# Tuning a nanobody against a pRiA4b Orf3-like protein

The target is the plasmid pRiA4b Orf3-like domain-containing protein from Lactobacillaceae.

Target sequence, possibly a single domain: MAEIAALEISIKLKDIKPAVSRKLIVPVTIRYDQLHVLLQLAFGWTNSHLYSFRVKHQPDREYVGYVDDMGIGGEQILASQAYVYPDLQNNEILYTYDFGEDWEHVIALKRVLTFDEIQGVQVPSCTWSRGANQAEDGQDAEAAVEFNRQSLNQELTLWSRAGEQMIRADDLGLIPKFY

Starting nanobody, numbered sequentially along its chain: EVQLVESGGGLVQAGDSLRLSCTASGRTSSIRIVAWFRQAPGKEREFVSVIRWRTGRTDYADSVRGRFSISADSAKNTVYLQMNSLKPEDTAVYYCAVATKSIIGYPFPPENYDHWGQGTQVTVSS

Predicted starting complex, target first:
């Protein structure tokens, strides 16, 4: 039986026109905190706000970077303690960044890849993209943040070289502004 | 600068409905989110409901979910709070607030809002 090594996922930024989306290849063992970092890079976010993940049809559980009393009254699980694949196998996942602006991303599994299929493939990587990054926190809309897939993939080589070691937000320059 | 004027408060009986309005003027293009708060005598100001200007997405405090509804008419720069099935516990001064700056965390703390209305009294008698 071929062992699953990676996931191809699509991510669409909801309620934005023209459409903004990315397709990523990520390790099958990716945790929610790691996926948060990849999504920050893939959409040009600055890790300046709280985030949560939830399974689209399971609204009473959320995966968060920080457990607090302020949530929606359901179960909060640390993103660093949960793997994405068990949820993504049969569900779409919603990623909300910035609870003021409510930037919502819909994540779907497109296919799984075996070790043979990822030979010569950078993991993680962005394989397809549409639309520009959005202005965050009062950035000038006319200076909309340009998305460059090659530049993103260059940054993601740090992940590849670290192997299965933890890639942290500060390793990629995404230090939370609220700490 | 943004100015906010609330209206629609009054004295009603338990089970009644009221609709509050909040009309914004001034630099209304800077509005990001609009919220209703309320403050009963001797208590701290508490979050009631929020609406995001860009998307129309809303949230509610648990104590009002299912009874209150927030909506906006952006053409009139007006936000409404429809309050149904009112209870004596809903008695408070209701405040409209806007945030024109980015919010780091949750929209619930009143500290995140930089412009406030004068408030309108809602009294629900048994």
């Amino acid at each position: 039986m071929a062992e699953i090594a990676a996931l191809e996922i699509s991510i669409k930024l909801k309620d934005i026109k023209p459409a903004v989306s990315r397709k990523l290849i990520v390790p099958v063992t990716i945790r929610y905190d790691q996926l948060h970092v990849l999504l920050q890079l893939a959409f040009g976010w600055t890790n300046s706000h709280l985030y949560s993940f939830r399974v689209k049809h399971q609204p009473d559980r959320e995966y968060v970077g920080y457990v607090d009393d302020m949530g929606i009254g359901g179960e909060q699980i640390l993103a660093s303690q949960a793997y994405v694949y068990p949820d993504l196998q049969n569900n779409e996942i919603l990623y909300t960044y910035d609870f003021g602006e409510d930037w919502e991303h819909v994540i779907a599994l497109k296919r799984v890849l075996t070790f043979d299929e990822i030979q010569g493939v950078q993991v993680p990587s962005c394989t397809w993209s549409r639309g520009a990054n959005q202005a965050e926190d009062g950035q000038d809309a006319e200076a909309a943040v340009e998305f460059n897939r090659q530049s993103l993939n260059q940054e993601l080589t740090l992940w590849s070289r670290a192997g299965e070691q933890m890639i942290r937000a500060d390793d990629l320059g995404l230090i939370p502004k609220f700490y | 600068e943004v100015q906010l004027v609330e209206s629609g408060g009054g004295l009603v009986q338990a089970g009644d409905s009221l609709r509050l309005s909040c009309t914004a003027s001034g630099r209304t293009s800077s509005i990001r989110i609009v919220a209703w708060f309320r403050q009963a005598p001797g208590k701290e100001r508490e979050f009631v409901s929020v609406i995001r200007w860009r998307t129309g997405r809303t949230d509610y405090a648990d104590s009002v979910r299912g009874r209150f509804s927030i909506s906006a008419d952006s053409a009139k720069n007006t936000v409404y709070l429809q309050m149904n099935s009112l209870k004596p516990e809903d008695t408070a001064v209701y405040y409209c607030a806007v945030a024109t700056k980015s919010i780091i965390g949750y929209p619930f703390p009143p500290e995140n809002y930089d412009h406030w209305g004068q408030g309108t009294q809602v009294t629900v008698s048994s």

Every structure and binding effect described here is a computational prediction, and none has been measured.

## 1. Arg32Tyr + Arg57Val

Q: The binder's Arg32, in CDR1, forms a salt bridge with target Glu101. Its Arg57, in CDR2, rests against target Asp102 and Glu104 and pairs with both charges, but also lies near the target's positive Lys14 and Arg54. What happens with Arg32Tyr + Arg57Val?

A: The design ranks far lower than the starting nanobody, which remains the reference, meaning the best design so far. No reliable binding pose emerges. Losing two positive charges opposite an acidic patch is a likely cause, though the replacements cannot be judged separately.

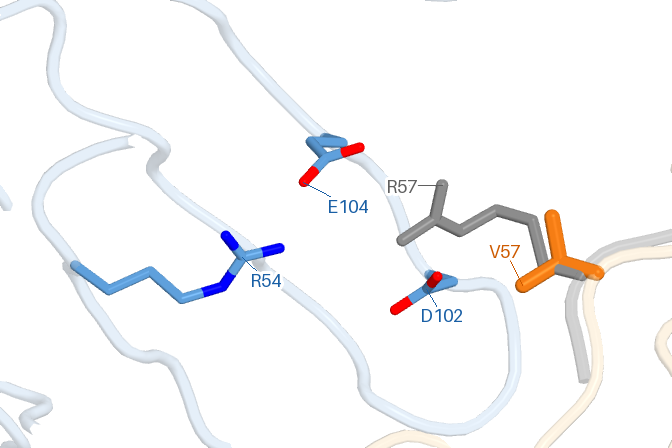
Arg57Val laid onto the reference pose, with the old side chain in gray, the new one in orange, and target Arg54, Asp102 and Glu104 in blue. Each close-up shows one of several predicted models, with close polar atoms joined by dashes; some don't hold up in repeat predictions, and the text doesn't count them.

## 2. Arg57Lys + Tyr106Asn

Q: In CDR3, binder Tyr106 nestles among target Leu50, Asp68, Met70, Gly71 and Phe99 and hydrogen-bonds to Asp68. How does Arg57Lys + Tyr106Asn fare, trading that ring for a small amide while keeping a positive charge opposite target Asp102 and Glu104?

A: Predicted affinity decreases sharply, and the binder cannot be placed with confidence. Asparagine probably covers too little of the surface beneath the ring, and lysine may not reproduce arginine's pairing geometry. Either or both could be responsible.

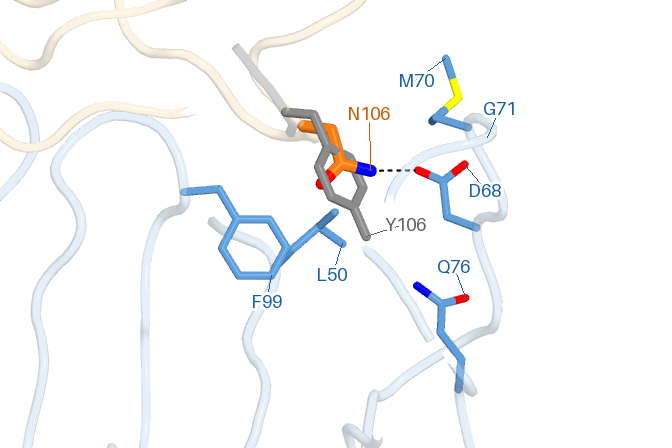
Tyr106Asn among target Leu50, Asp68, Met70, Gly71, Gln76 and Phe99.

## 3. Arg54Glu

Q: The binder has its own Arg54, in CDR2, which forms a salt bridge with target Glu101 and lies against Trp103. What does reversing its charge with Arg54Glu do?

A: This design scores far below the reference and has no dependable pose. A carboxylate here would face target Glu101, plausibly turning attraction into repulsion.

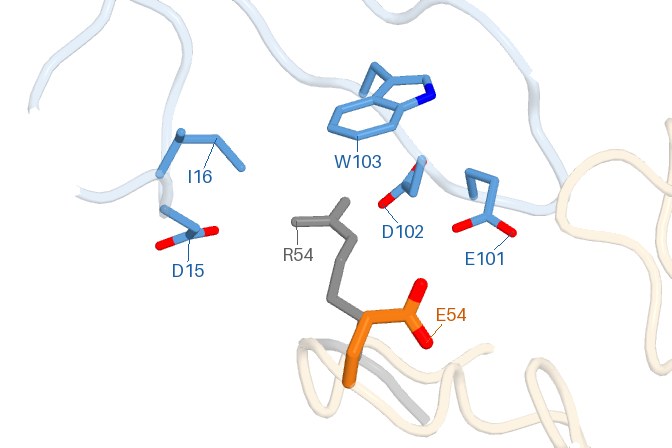
Arg54Glu laid onto the reference pose beside target Asp15, Ile16, Glu101, Asp102 and Trp103.

## 4. Arg57Gly

Q: Arg57Gly removes a binder side chain that lies near the target's positive Lys14 and Arg54 and forms salt bridges with its Asp102 and Glu104. Which counts for more, the repulsion or the attraction?

A: The replacement is predicted to be strongly deleterious, leaving the pose uncertain. The salt bridges and packing apparently outweigh any repulsion, although glycine may also loosen CDR2.

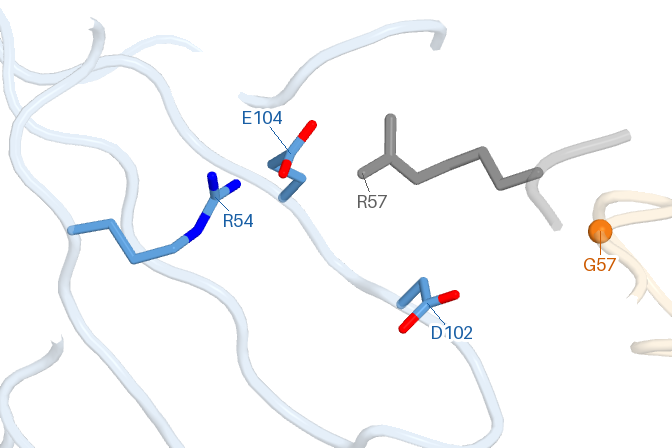
Arg57Gly near target Arg54, Asp102 and Glu104.

## 5. Tyr106Leu

Q: Tyr106Leu keeps a hydrophobic side chain where the binder meets target Leu50, Met70, Gly71 and Phe99, without the hydroxyl that can bond to Asp68. How does leucine compare?

A: It ranks lower than the reference, and its contacts cannot be assigned reliably. Together with the design carrying asparagine here, this suggests that the site prefers a broad ring with a polar tip, which neither substitute offers.

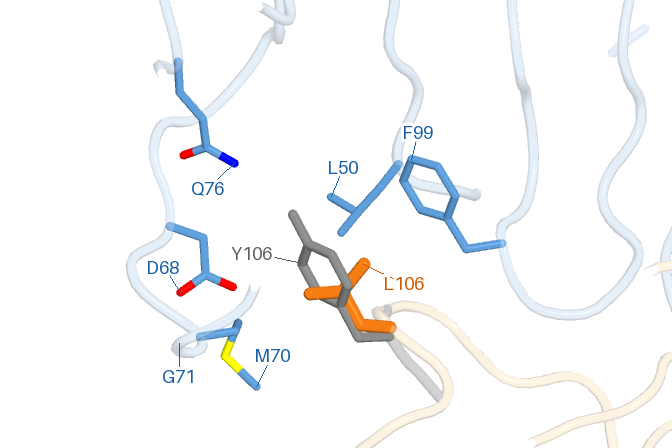
Tyr106Leu among target Leu50, Asp68, Met70, Gly71, Gln76 and Phe99.

## 6. Arg32His + Phe108Arg

Q: Binder Arg32 pairs with target Glu101, while Phe108, in CDR3, only grazes target Met70. What follows when Arg32His + Phe108Arg removes one arginine and adds another?

A: Predicted affinity decreases steeply, with no trustworthy pose. Histidine is shorter and mostly uncharged at neutral pH, so the salt bridge is probably lost. A charge beside target Met70 could also contribute.

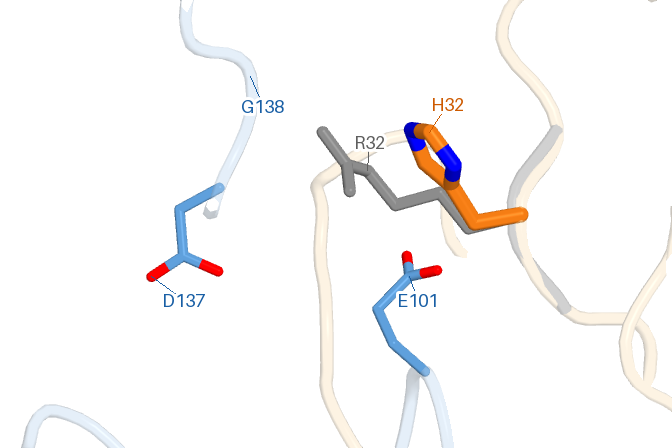
Arg32His laid onto the reference pose near target Glu101, Asp137 and Gly138.

## 7. Pro109Val

Q: Binder Pro109, in CDR3, sits against target Met70. What is the effect of Pro109Val, which exchanges its rigid ring for a small branched side chain?

A: The design ranks higher and becomes the reference. Val109 only brushes Met70, so direct contact does not explain the gain. Releasing proline's backbone constraint may let the loop settle differently.

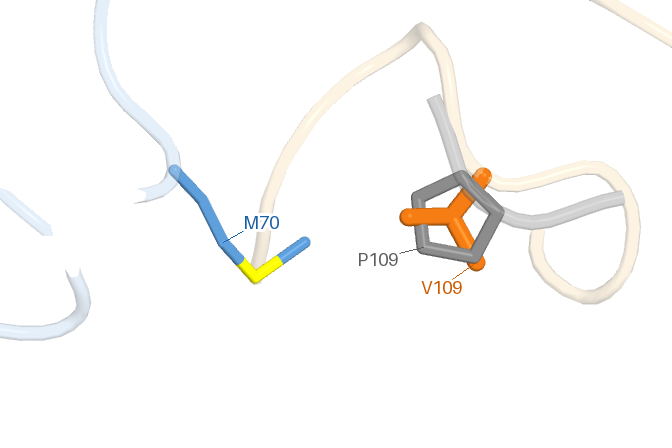
Pro109Val beside target Met70.

## 8. Arg54Met + Arg57Asn

Q: With Val109 in place, binder Arg54 lies against target Trp103 without its earlier salt bridge. Binder Arg57, still near target Lys14, pairs with Asp15, Asp102 and Glu104. What if Arg54Met + Arg57Asn makes both positions neutral?

A: The design scores below the reference and adopts a different pose. Binder Met54 just reaches target Glu155. Binder Asn57 hydrogen-bonds to the backbone of target Gly44, Gln134 and Glu136 and contacts Ala135, Glu136 and Val145. The shift suggests that one or both arginines help hold the original orientation.

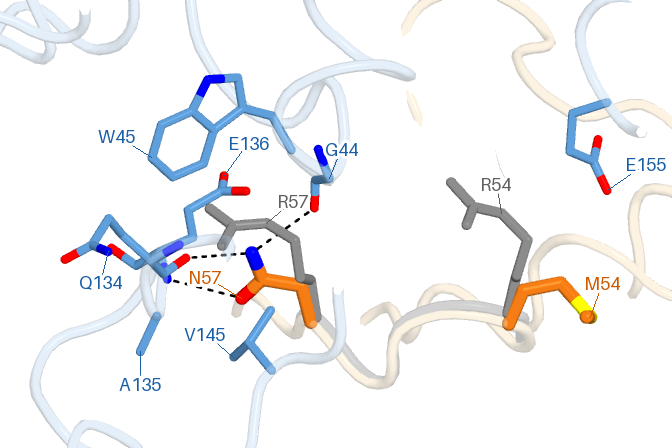
Arg54Met + Arg57Asn, with the reference binder laid onto this design's pose, near target Gly44, Gln134, Ala135, Glu136, Val145 and Glu155.

## 9. Ile33Leu + Ile104Pro

Q: Binder Ile33, in CDR1, makes only glancing contact with target Gly100, and binder Ile104, in CDR3, leans on target Phe178. Where does Ile33Leu + Ile104Pro rank?

A: It scores above the reference, and both replacements are carried forward with Val109. Leu33 now fits against Gly100, while Pro104 leaves Phe178 and lightly touches target Leu50. Binder Arg54 also regains its salt bridge with target Glu101. Closer packing at position 33 or a stiffer CDR3 could explain the gain, but neither is tested alone.

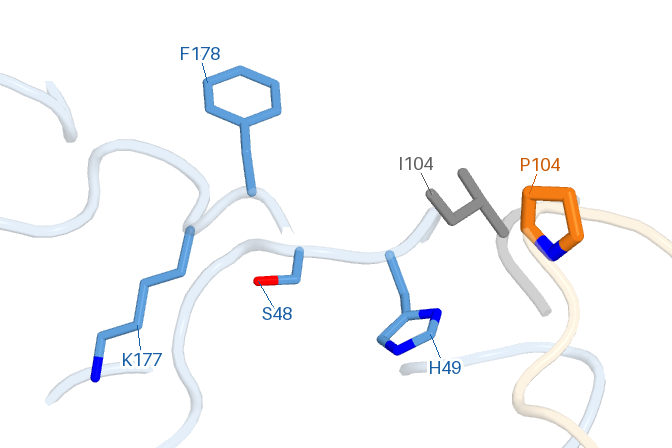
Ile104Pro near target Ser48, His49, Lys177 and Phe178.

## 10. Arg54Phe

Q: Binder Arg54 again touches both Glu101 and Trp103 on the target. What comes of Arg54Phe, which offers the tryptophan an uncharged aromatic neighbor?

A: The design ranks far lower than the reference, and no convincing complex is predicted. Phenylalanine cannot pair with Glu101, and any ring packing seems unable to replace arginine's combination of reach and positive charge.

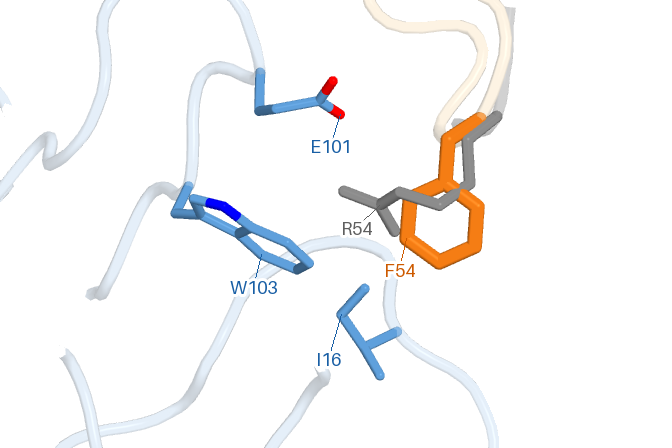
Arg54Phe laid onto the reference pose beside target Ile16, Glu101 and Trp103.

## 11. Trp53Arg

Q: Binder Trp53 lies between two CDR2 arginines and makes no consistent contact with the target. Does Trp53Arg make a difference?

A: It is predicted to be beneficial and joins the reference. Arg53 has no consistent target contact either, but other binder residues adjust. Arg54 gains a hydrogen bond to the backbone of target Glu101, and the backbone of Ile103 gains one to target His49. Meanwhile, binder Arg52 and Arg57 lose their packing against target Glu101 and Glu104, respectively. The benefit appears indirect, perhaps arising from loop shape or from extra positive charge near an acidic surface.

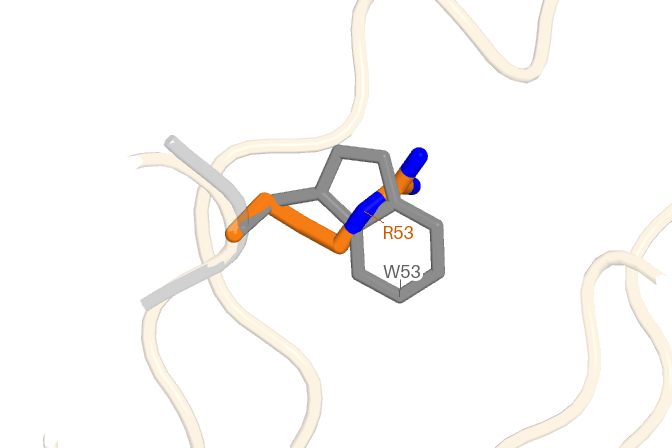
Trp53Arg, with no target residue close enough to be drawn.

## 12. Arg54Pro

Q: Binder Arg54 now engages both the backbone and the charge of target Glu101 while resting on Trp103. How does constraining the loop with Arg54Pro turn out?

A: Predicted affinity decreases greatly, and the binder's placement is unresolved. Like the other substitutes here, proline lacks a long, positively charged side chain, which is the likely shared problem. It may also distort CDR2.

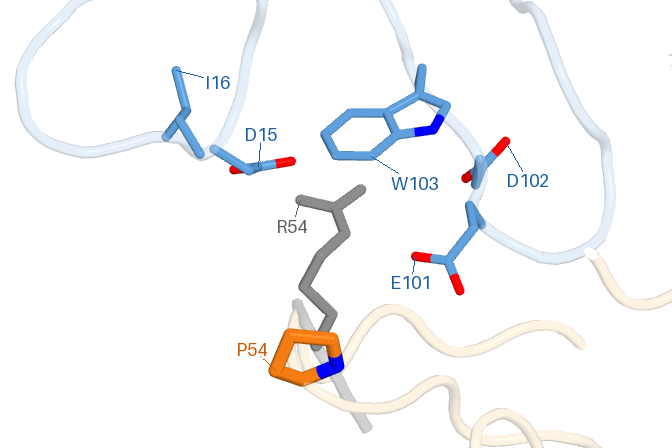
Arg54Pro laid onto the reference pose near target Asp15, Ile16, Glu101, Asp102 and Trp103.

## 13. Arg32Asn

Q: Binder Arg32 now hydrogen-bonds to the backbone of target Asp137 as well as pairing with Glu101. What does the shorter, neutral but polar side chain of Arg32Asn bring?

A: The design scores below the reference. Asn32 hydrogen-bonds to Glu101, but the salt bridge and the Asp137 bond disappear. Binder Arg52 also loses a salt bridge with target Asp102. Length and charge both seem useful here, consistent with the paired designs carrying tyrosine or histidine.

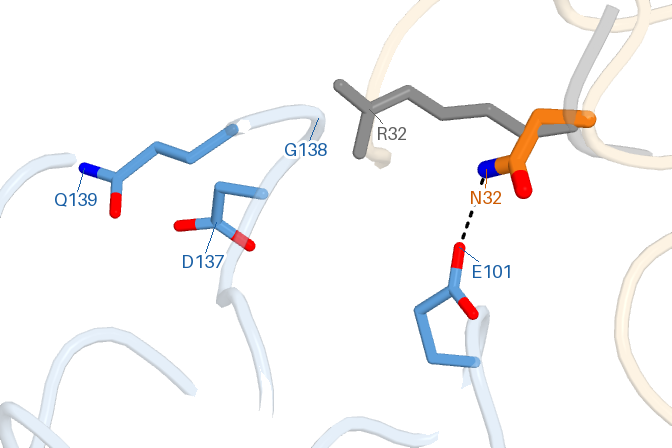
Arg32Asn beside target Glu101, Asp137, Gly138 and Gln139.

## 14. Ile103Leu

Q: Binder Ile103, in CDR3, contacts target Gly100 and hydrogen-bonds through its own backbone to target His49. What happens when Ile103Leu moves the side chain's branch point?

A: The replacement is predicted to be deleterious. Leu103 keeps both interactions, so its own contacts do not explain the result. Elsewhere, binder Arg32 gains packing against target Asp137, and binder Arg52 loses its salt bridge with target Asp102. The altered shape may nudge the surrounding interface.

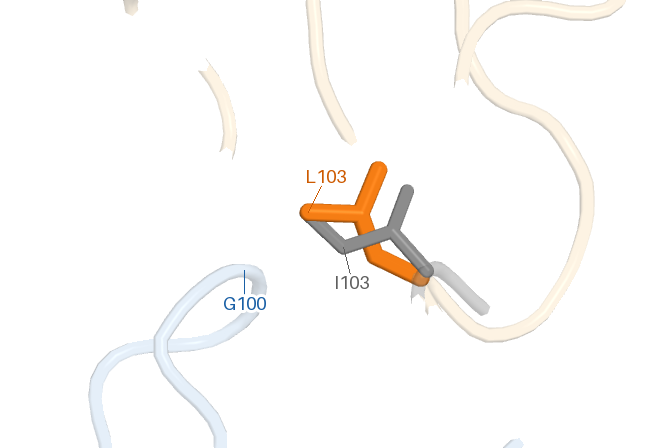
Ile103Leu beside target Gly100.

## 15. Arg52Leu

Q: Binder Arg52, in CDR2, hydrogen-bonds to the backbone of target Phe99 and Gly100, and both rests against and pairs with Asp102. How does the hydrophobic replacement Arg52Leu fare?

A: It ranks lower than the reference. Leu52 lies along target Gly100, Glu101 and Asp102, and binder Arg54 gains a hydrogen bond to the Asp102 backbone. These contacts probably do not repay the lost hydrogen bonds and salt bridge on such a polar loop.

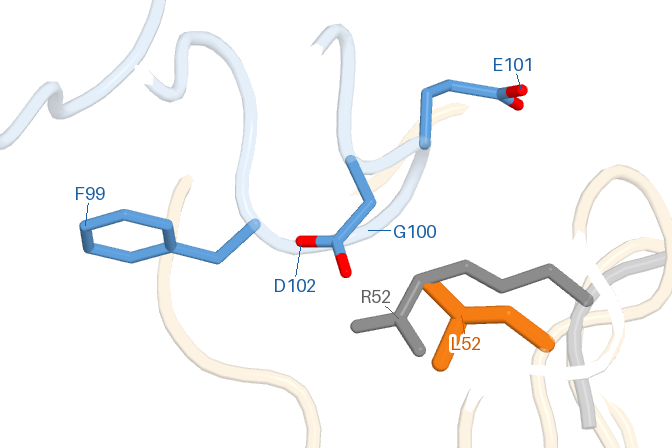
Arg52Leu alongside target Phe99, Gly100, Glu101 and Asp102.

## What this target wants

The best design carries Ile33Leu + Trp53Arg + Ile104Pro + Pro109Val. It ranks far higher than the starting nanobody, and its interface is predicted with moderate confidence.

Best sequence: EVQLVESGGGLVQAGDSLRLSCTASGRTSSIRLVAWFRQAPGKEREFVSVIRRRTGRTDYADSVRGRFSISADSAKNTVYLQMNSLKPEDTAVYYCAVATKSIPGYPFVPENYDHWGQGTQVTVSS

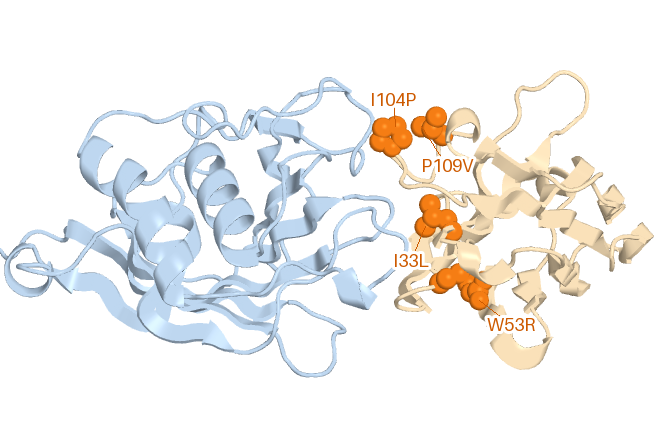
The whole final complex, with the target in pale blue, the binder in pale orange, and the side chains changed by Ile33Leu + Trp53Arg + Ile104Pro + Pro109Val as orange spheres.

The predictions favor arginines at binder positions 32, 52, 54 and 57, gathered around the target's acidic loop. Arg32 and Arg54 pair with target Glu101, Arg52 and Arg57 pair with target Asp102, and Arg57 also reaches target Asp15. All four hydrogen-bond to the target backbone too, a double role that suits arginine's long side chain and multiple donors.

In CDR3, they favor tyrosine at 106, spanning target Leu50, Met70 and Phe99 while bonding to Asp68, and isoleucine over leucine at 103. Binder Ser102 bonds to target His49 and Asp137, binder Pro107 meets target Phe99, and binder Phe108 meets target Met70, though no design isolates these three positions.

The predicted gains come from positions beside the main contacts: valine at 109, arginine at 53, and leucine at 33 together with proline at 104. The predictions favor adjusting such neighbors, and they argue against neutralizing any of the four contacting arginines, placing an acid at 54, or giving up the ring at 106.